Designing an antibody Fv against the molybdopterin synthase sulfur carrier subunit

The target, the molybdopterin synthase sulfur carrier subunit of Gammaproteobacteria: MACIKFFASLREQLKCAEMEIHIPSNADVTWLIEHLVSQHSDWQEALQRKDLLVAVNQTLCSKQAPISNTDEIALFPPVTGG

The starting heavy (HC) and light (LC) variable domains, each numbered sequentially: VH: QVQLTESGPGLVAPSQSLSITCTVSGFSIADSFFHWVRQPPGKGLEWLVVILVIRISAYNSALKSRLSISKDNSKSQVFLKMNSLQTDDTAMYYCARAEDDPYWGQGTTLTVSS VL: DIELTQSPATLSVTPGDSVSLSCRASQSVDSSAHWYQQKSHESPRLLIKYVSQSESGIPSRFSGSGSGTDFTLSINSVETEDFGMYFCQQSHYGDITFGGGTKLEIK

Computed backbone of the complex, before any changes:
């Protein structure tokens, strides 16, 4: 089971700090986001933003990054660029 | 009230290292995102680095080998280190919160000169 | 790296004129484009986030538009306090870059 963590205002919007998800073979972050929305339809607005930030094992990456059941996946709200 | 204040050495010789501190008041920094941005005299803004949480950051790729960022939540401080300074690193250095409610510090000037 | 090209470099106007500032990205940044104002001797100030969303406290004469690679900041009826530098900025994937800036001068 991969560990999914939600940070900052995203954690507050979802009312969820972390959860565990089984990752199928050949899945990527895009699959994970779609899977989470399919199980929590009220999360669609927060999670399907194009500028949502993702880190896999503490490295920021694209939504095309491959994931597995050994990964820690962190989701963050967008930054405005400072 | 929210305040970000940069402090640094002011004047540094070439080849030495920069260490500057952003001191934050008015909110907890543990769950906040921060940028460092610099501006050479008379020029535009150059993004250096962002830190999201203690161990997750992203760097300007051209400068990555010379930069590191960290934060100390208990001191309410964000730190920037830059190695191998050259005269073209002379600039105003800003820290900024990188979220829906952005705050910028006043900046601190670094001059790299022999 | 995503480059942002701003035009014009300098724009000289009389108060009351309406103007548009252009920002073009070298590749799509979707809606992750933002506009900053910087007055002389001040820190940058966020005006518009995500193409068209005004920041709290920004006068309604500032508006943003565009998508993908082409973005515009519009200032309807420029006021004397509006002179200064304007920067566009993109934040796609946390890969942050700024445009070179447009100087707005008041005649």
């Amino acid at each position: 089971m991969a560990c999914i963590k939600f940070f900052a205002s995203l954690r507050e919007q979802l009312k969820c700090a972390e959860m565990e998800i089984h990752i199928p073979s050949n899945a990527d972050v895009t699959w994970l986001i779609e899977h989470l929305v399919s199980q929590h339809s009220d999360w669609q607005e927060a999670l399907q933003r194009k500028d949502l930030l993702v880190a896999v094992n503490q490295t920021l990456c694209s939504k095309q990054a491959p994931i597995s059941n050994t990964d820690e996946i962190a989701l963050f709200p967008p930054v405005t660029g400072g | 009230q929210v305040q970000l204040t940069e402090s640094g050495p002011g004047l540094v010789a070439p080849s030495q290292s920069l260490s500057i501190t952003c001191t934050v008041s008015g909110f907890s920094i543990a769950d906040s995102f921060f940028h460092w941005v610099r501006q050479p005299p008379g020029k535009g803004l150059e993004w250096l680095v962002v830190i999201l949480v203690i161990r997750i950051s992203a760097y300007n790729s051209a400068l990555k080998s010379r930069l590191s960022i960290s934060k100390d939540n208990s001191k309410s401080q964000v730190f920037l280190k830059m190695n191998s300074l050259q005269t073209d690193d002379t600039a105003m250095y800003y820290c900024a919160r990188a979220e829906d409610d952005p705050y910028w510090g006043q900046g601190t000037t670094l001059t790299v000169s022999s | 790296d995503i480059e942002l090209t701003q035009s014009p470099a300098t724009l000289s106007v009389t108060p009351g004129d309406s103007v548009s500032l252009s920002c073009r990205a070298s590749q799509s940044v979707d809606s992750s484009a933002h506009w900053y104002q910087q007055k002389s001797h001040e820190s940058p100030r966020l005006l518009i986030k995500y193409v068209s969303q005004s920041e709290s406290g920004i006068p309604s004469r500032f508006s943003g538009s565009g998508s993908g690679t082409d973005f515009t900041l519009s200032i309807n009826s420029v006021e004397t306090e509006d002179f200064g530098m304007y920067f566009c900025q993109q934040s796609h994937y946390g890969d942050i870059t700024f445009g070179g800036g447009t100087k707005l001068e008041i005649k």

All structures and outcomes here are computed predictions, untested by experiment.

We begin with HC p.Asp31Tyr + LC p.His34Asn + LC p.Tyr50Pro; residues without a chain label are always the target's. HC Asp31 forms a salt bridge with Arg11 and hydrogen-bonds to the Ala8 backbone, LC His34 touches Thr80, and LC Tyr50 touches Asp51. Compared with the starting design, these replacements produce looser predicted binding and are dropped. The variant cannot be placed reliably, so its contacts offer no explanation.

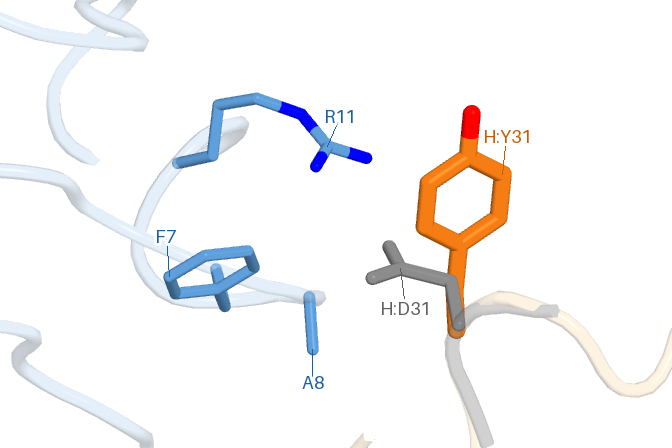
HC p.Asp31Tyr, overlaid on the earlier pose near Phe7, Ala8 and Arg11, with the old side chain gray, the new orange and the target blue. Dashes in these pictures mark polar contacts in a single prediction; the text follows the consensus of the predictions, so the two can differ.

Next comes HC p.Ile56Val + LC p.Tyr93Thr + LC p.Gly94Ala. HC Ile56 rests against Ala55, Gln58, Leu60 and Phe76, LC Tyr93 meets Ser62, and LC Gly94 has no lasting partner. Set against the starting design, this variant shows superior predicted binding and becomes the best design so far. HC Val56 keeps the same neighbors, LC Thr93 leaves the interface, and LC Ala94 reaches Leu53. That new hydrophobic contact may help, although no replacement is isolated.

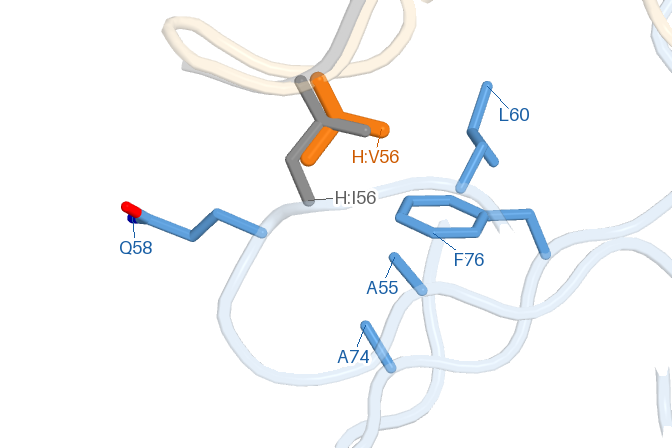
HC p.Ile56Val beside Ala55, Gln58, Leu60, Ala74 and Phe76.

HC p.Asp31Pro replaces the aspartate that holds Arg11 and Ala8. Its predicted effect on binding is negative, and the aspartate stays. Proline only grazes Ala8, and losing the salt bridge and hydrogen bond probably explains the decline.

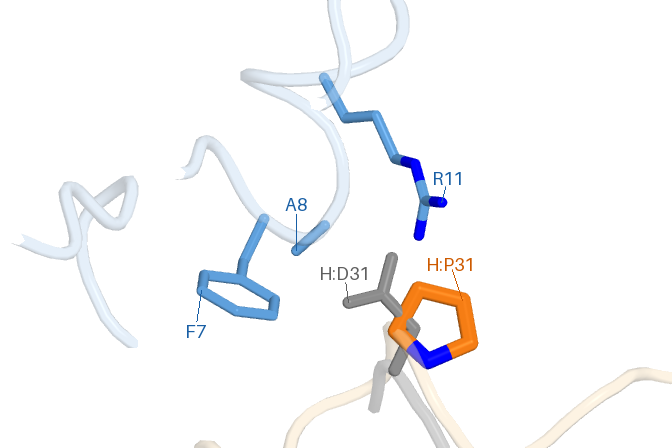
HC p.Asp31Pro near Phe7, Ala8 and Arg11.

LC p.Ser91Arg enlarges a residue that now only brushes Asp51 and Thr80. The prediction reads as a large loss in affinity, so serine remains. Arginine touches Val79 and Thr80 and hydrogen-bonds to the Val79 backbone, but LC Ala94 loses Leu53. A long, charged side chain may crowd the target's C-terminal tail.

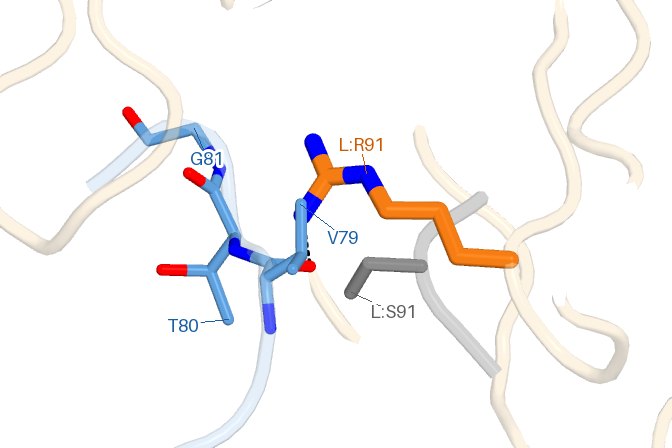
LC p.Ser91Arg beside Val79, Thr80 and Gly81.

In HC p.Leu52Glu + HC p.Val56Lys, both outgoing residues lie against Leu60 and Phe76, the valine also meeting Ala55 and Gln58. Bearing these replacements, the binder is predicted to bind much less strongly, and we discard them. No dependable pose emerges. Burying charges against a hydrophobic patch is a plausible cause.

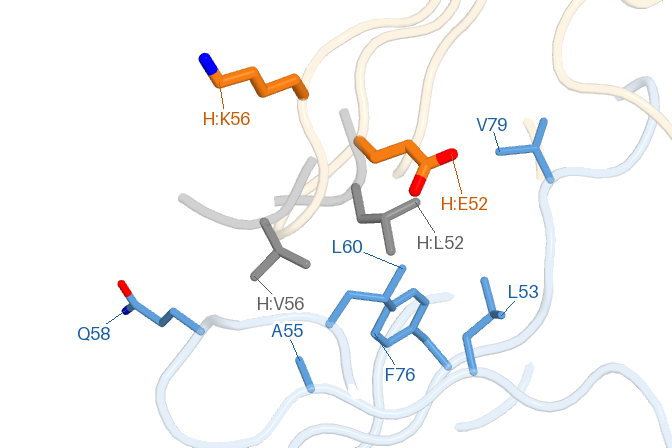
HC p.Leu52Glu + HC p.Val56Lys near Leu53, Ala55, Gln58, Leu60, Phe76 and Val79.

HC p.Phe33Arg removes a ring that contacts Ala8, Phe76 and Pro77. Compared with the best design so far, it produces looser modelled binding and is dropped. Arginine hydrogen-bonds to the backbone of Pro77 and Pro78 but gives up Ala8 and Phe76, while HC Asp31 also loses Ala8. The polar bonds apparently cannot repay the lost packing.

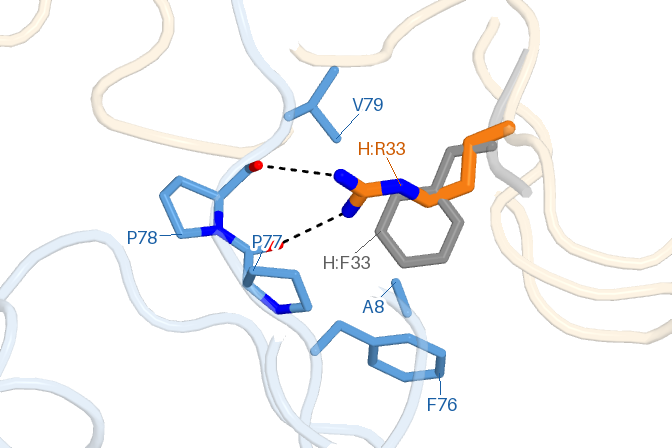
HC p.Phe33Arg among Ala8, Phe76, Pro77, Pro78 and Val79.

HC p.Phe33Tyr adds a hydroxyl to that same ring. Against the best design so far, its predicted binding is inferior, so phenylalanine stays. Tyrosine keeps the ring's partners, adds Val79 and hydrogen-bonds to the Pro77 backbone. These contacts do not explain the loss, though both replacements here suggest a cost for burying polar groups.

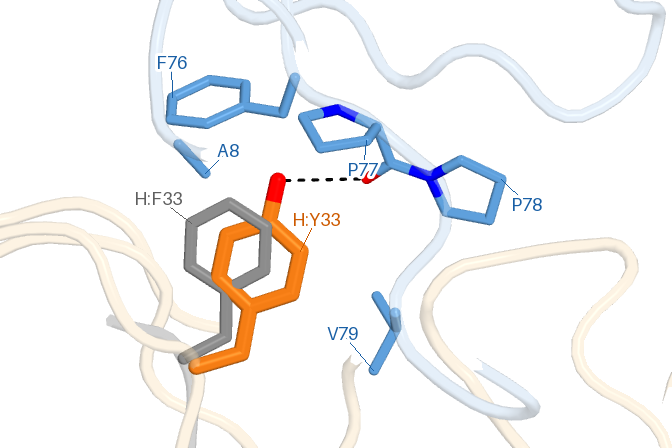
HC p.Phe33Tyr among Ala8, Phe76, Pro77, Pro78 and Val79.

HC p.Arg55Lys + HC p.Glu99Asp shortens two side chains while preserving their charges. The arginine touches Gln58, and the glutamate skims Ala8 and Gly81. The computed effect on binding is positive, and both are carried forward. HC Lys55 retains Gln58, and HC Asp99 remains peripheral. Elsewhere, HC His35 gains a hydrogen bond to the Thr80 backbone and HC Arg97 a backbone bond with Gly82. The tail may be better seated, but neither replacement can be credited alone.

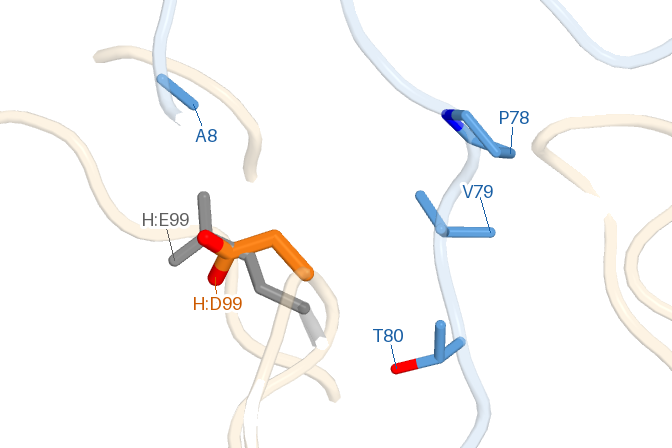
HC p.Glu99Asp near Ala8, Pro78, Val79 and Thr80.

LC p.Tyr50Asn replaces a tyrosine that now hydrogen-bonds to Arg49. The prediction suggests no real difference in affinity, and we keep tyrosine. Asparagine makes no lasting contact, and LC Asp30 and LC Ser32 lose their bonds to Lys50 and Asp51. New contacts from HC Asp99 to Thr80 and LC Ile96 to Val79 may compensate.

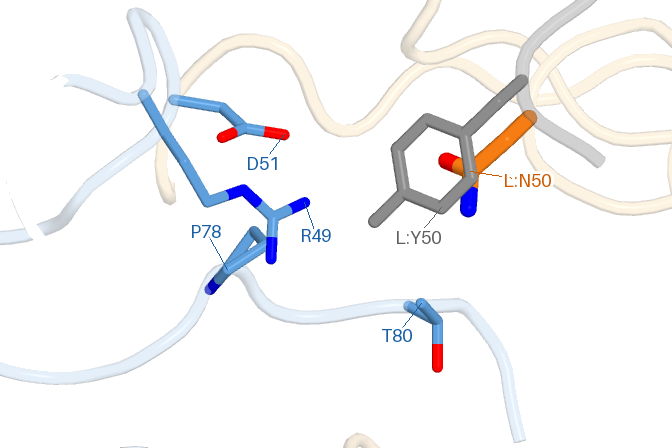
LC p.Tyr50Asn near Arg49, Asp51, Pro78 and Thr80.

HC p.Ala98Ser alters a residue whose backbone hydrogen-bonds to Thr80. With it, the binder is expected to bind less strongly, so alanine remains. Serine only skims the tail from Val79 to Gly82, and the bonds from HC His35 and HC Arg97 also disappear. The hydroxyl probably disturbs a close backbone fit.

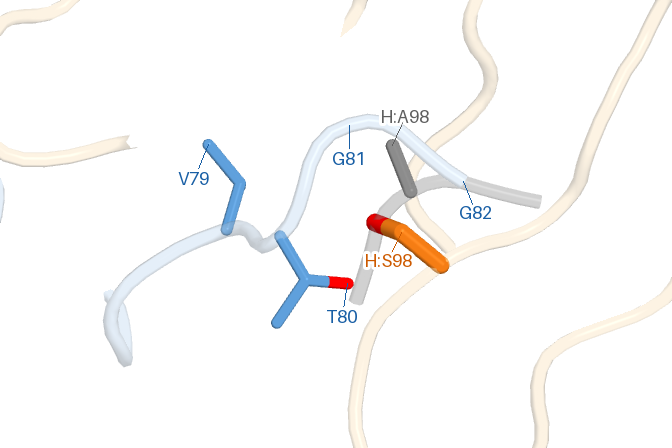
HC p.Ala98Ser beside Val79, Thr80, Gly81 and Gly82.

Now consider HC p.Leu52Phe + HC p.Pro102Val + LC p.Ser32Tyr. The leucine touches Leu60 and Phe76, the proline touches Gly82, and the serine hydrogen-bonds to Asp51. Together the replacements produce much looser predicted binding and are dropped. HC Phe52 trades Leu60 for Leu53 and Val79, HC Val102 loses contact, and LC Tyr32 keeps Asp51. HC His35 releases Thr80 and Gly81, so the added bulk may shift the target.

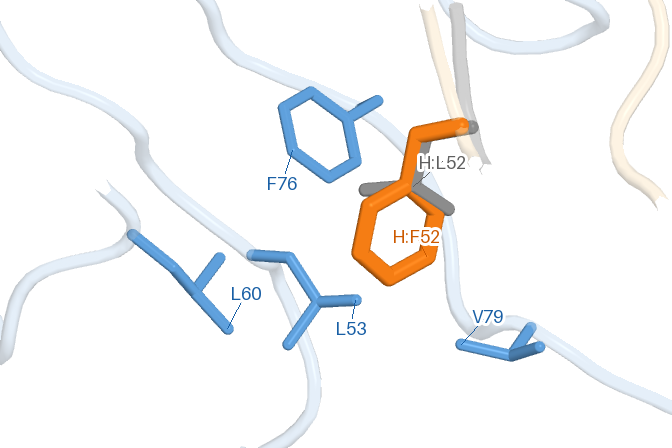
HC p.Leu52Phe among Leu53, Leu60, Phe76 and Val79.

In HC p.Val50Gly + HC p.Leu52Pro + LC p.Ser91Arg, the outgoing valine grazes Val79, the leucine covers Leu60 and Phe76, and the serine now hydrogen-bonds to the Val79 backbone. Set against the best design so far, the variant is far inferior in predicted binding and is discarded. Its pose is uncertain. The arginine was already costly alone, and glycine and proline may also distort the second heavy-chain loop.

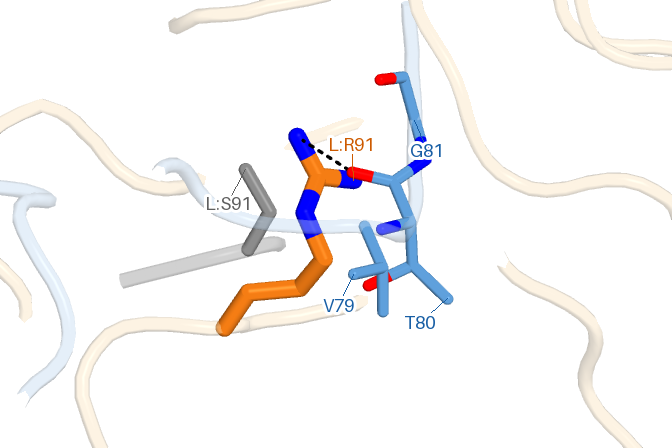
LC p.Ser91Arg near Val79, Thr80 and Gly81.

HC p.Asp99Gly + LC p.Tyr50Phe removes an aspartate that brushes Ala8 and Thr80, along with the hydroxyl group of the tyrosine bonded to Arg49. The modelled effect on binding is strongly negative, and neither is kept. LC Phe50 meets Pro78 and Thr80 instead, HC Gly99 hardly engages, and HC Arg97 and HC Ala98 lose their backbone pairing with the tail. Since losing the Arg49 bond was tolerated earlier, a loosened third heavy-chain loop is a reasonable suspect.

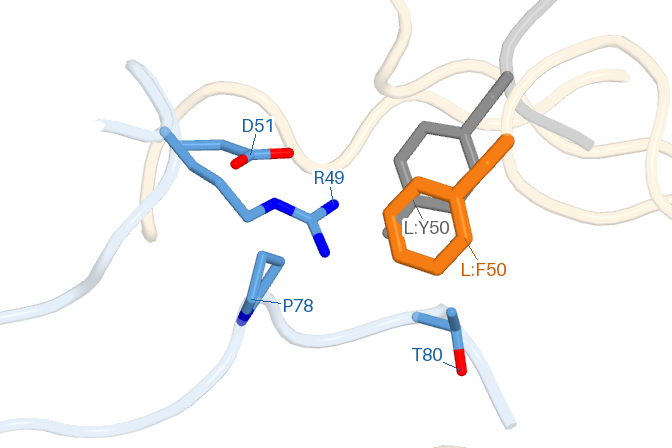
LC p.Tyr50Phe near Arg49, Asp51, Pro78 and Thr80.

HC p.Pro102Ile + LC p.Tyr50Asn + LC p.Ile96Phe changes residues that respectively touch Gly82, bond to Arg49 and graze Val79. The prediction points to a loss in affinity, so we move on without them. HC Ile102 meets Thr80, LC Asn50 skims Asp51 and LC Phe96 presses against Val79, while HC His35 loses Gly81 and HC Arg97 loses Gly82. Asparagine alone was neutral, which suggests that the larger residues unsettle the tail.

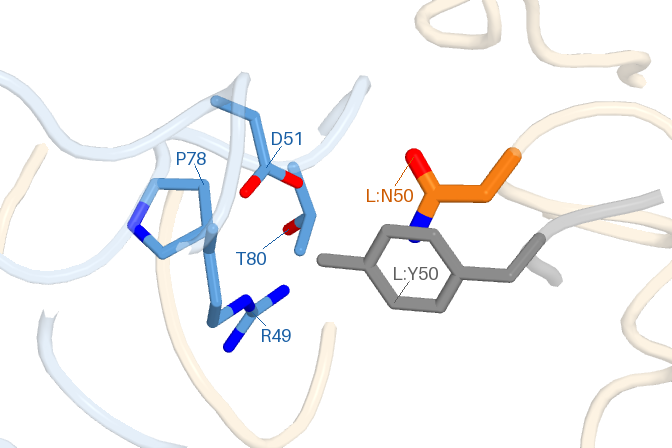
LC p.Tyr50Asn with Arg49, Asp51, Pro78 and Thr80.

LC p.Tyr50Ala + LC p.Ala94Lys + LC p.Ile96Ser replaces residues that meet Arg49, Leu53 and, lightly, Val79. Bearing these changes, the binder is predicted to bind less strongly, and they are dropped. LC Ala50 and LC Ser96 have no lasting partners, and LC Lys94 only brushes Leu60. The bonds to Lys50 and Asp51 also go, so the light chain seems to surrender contacts with little in return.

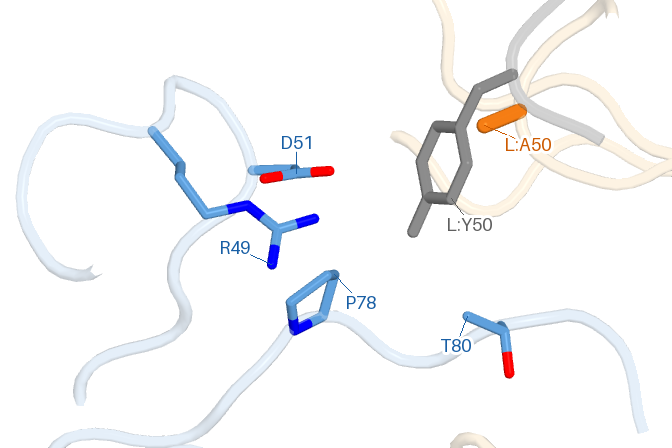
LC p.Tyr50Ala near Arg49, Asp51, Pro78 and Thr80.

HC p.Ser57Arg changes a residue in marginal contact with Leu60. It produces roughly equivalent predicted binding, and serine stays. Arginine is just as marginal, and nearby contacts shift a little, so this position probably has room to spare.

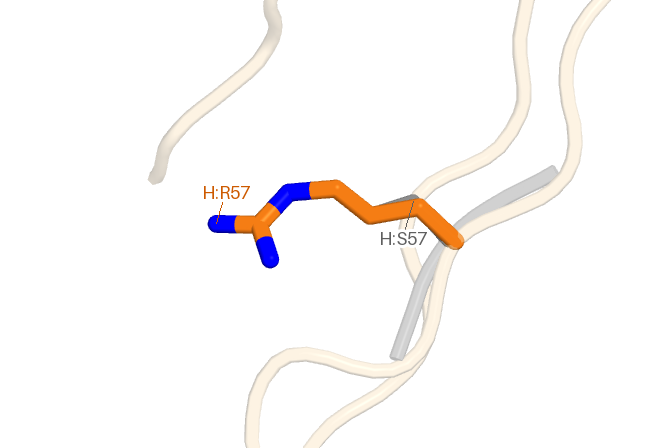
HC p.Ser57Arg, with no target residue near enough to draw.

LC p.His92Leu replaces a histidine that only grazes Asp51. Set against the best design so far, the variant shows superior predicted binding and is carried forward. Leucine lies against Lys50 and Asp51, probably covering their nonpolar carbons. This apparently outweighs some lost contacts with Thr80 and Gly81.

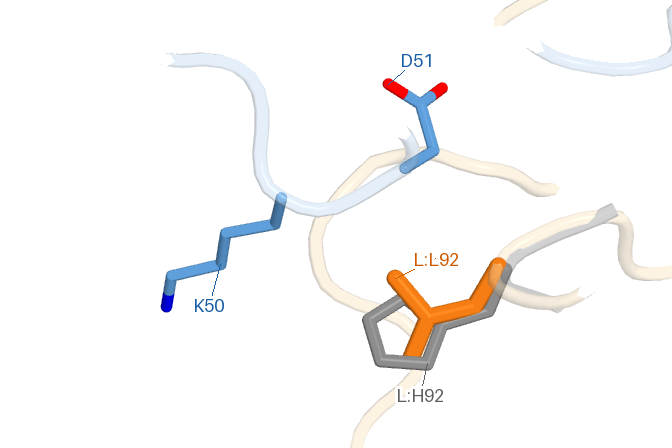
LC p.His92Leu beside Lys50 and Asp51.

The best design overall combines HC p.Arg55Lys + HC p.Ile56Val + HC p.Glu99Asp + LC p.His92Leu + LC p.Tyr93Thr + LC p.Gly94Ala. It is predicted to bind far better than the starting design, with a confidently modelled interface.

Its sequence: VH: QVQLTESGPGLVAPSQSLSITCTVSGFSIADSFFHWVRQPPGKGLEWLVVILVIKVSAYNSALKSRLSISKDNSKSQVFLKMNSLQTDDTAMYYCARADDDPYWGQGTTLTVSS VL: DIELTQSPATLSVTPGDSVSLSCRASQSVDSSAHWYQQKSHESPRLLIKYVSQSESGIPSRFSGSGSGTDFTLSINSVETEDFGMYFCQQSLTADITFGGGTKLEIK

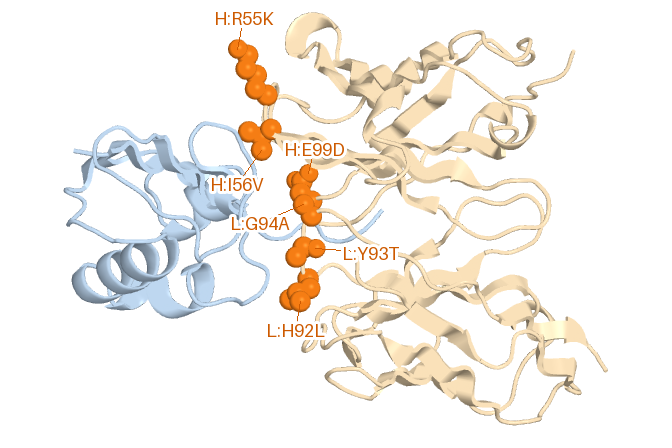
The final complex, with the target pale blue, the binder pale orange and the changed side chains as orange spheres.

The predictions favor nonpolar cover for the target's Phe7, Leu60, Phe76 and Pro77, supplied by phenylalanine at HC 33, leucine at HC 52 and valines at HC 53 and 56. They favor aspartate at HC 31 to pair with Arg11 and the Ala8 backbone. The best design also places leucine at LC 92 against Lys50 and Asp51, and alanine at LC 94 against Leu53.

The tail from Val79 to Gly82 appears to need a close fit, with small residues at HC 98 and LC 91 and hydrogen bonds to its backbone from HC Trp104 and LC Tyr36. LC 50 tolerates asparagine, and HC 57 tolerates arginine. The predictions argue against polar groups at HC 33 or 98, charges over the hydrophobic patch and bulk beside the tail, even when such replacements add hydrogen bonds.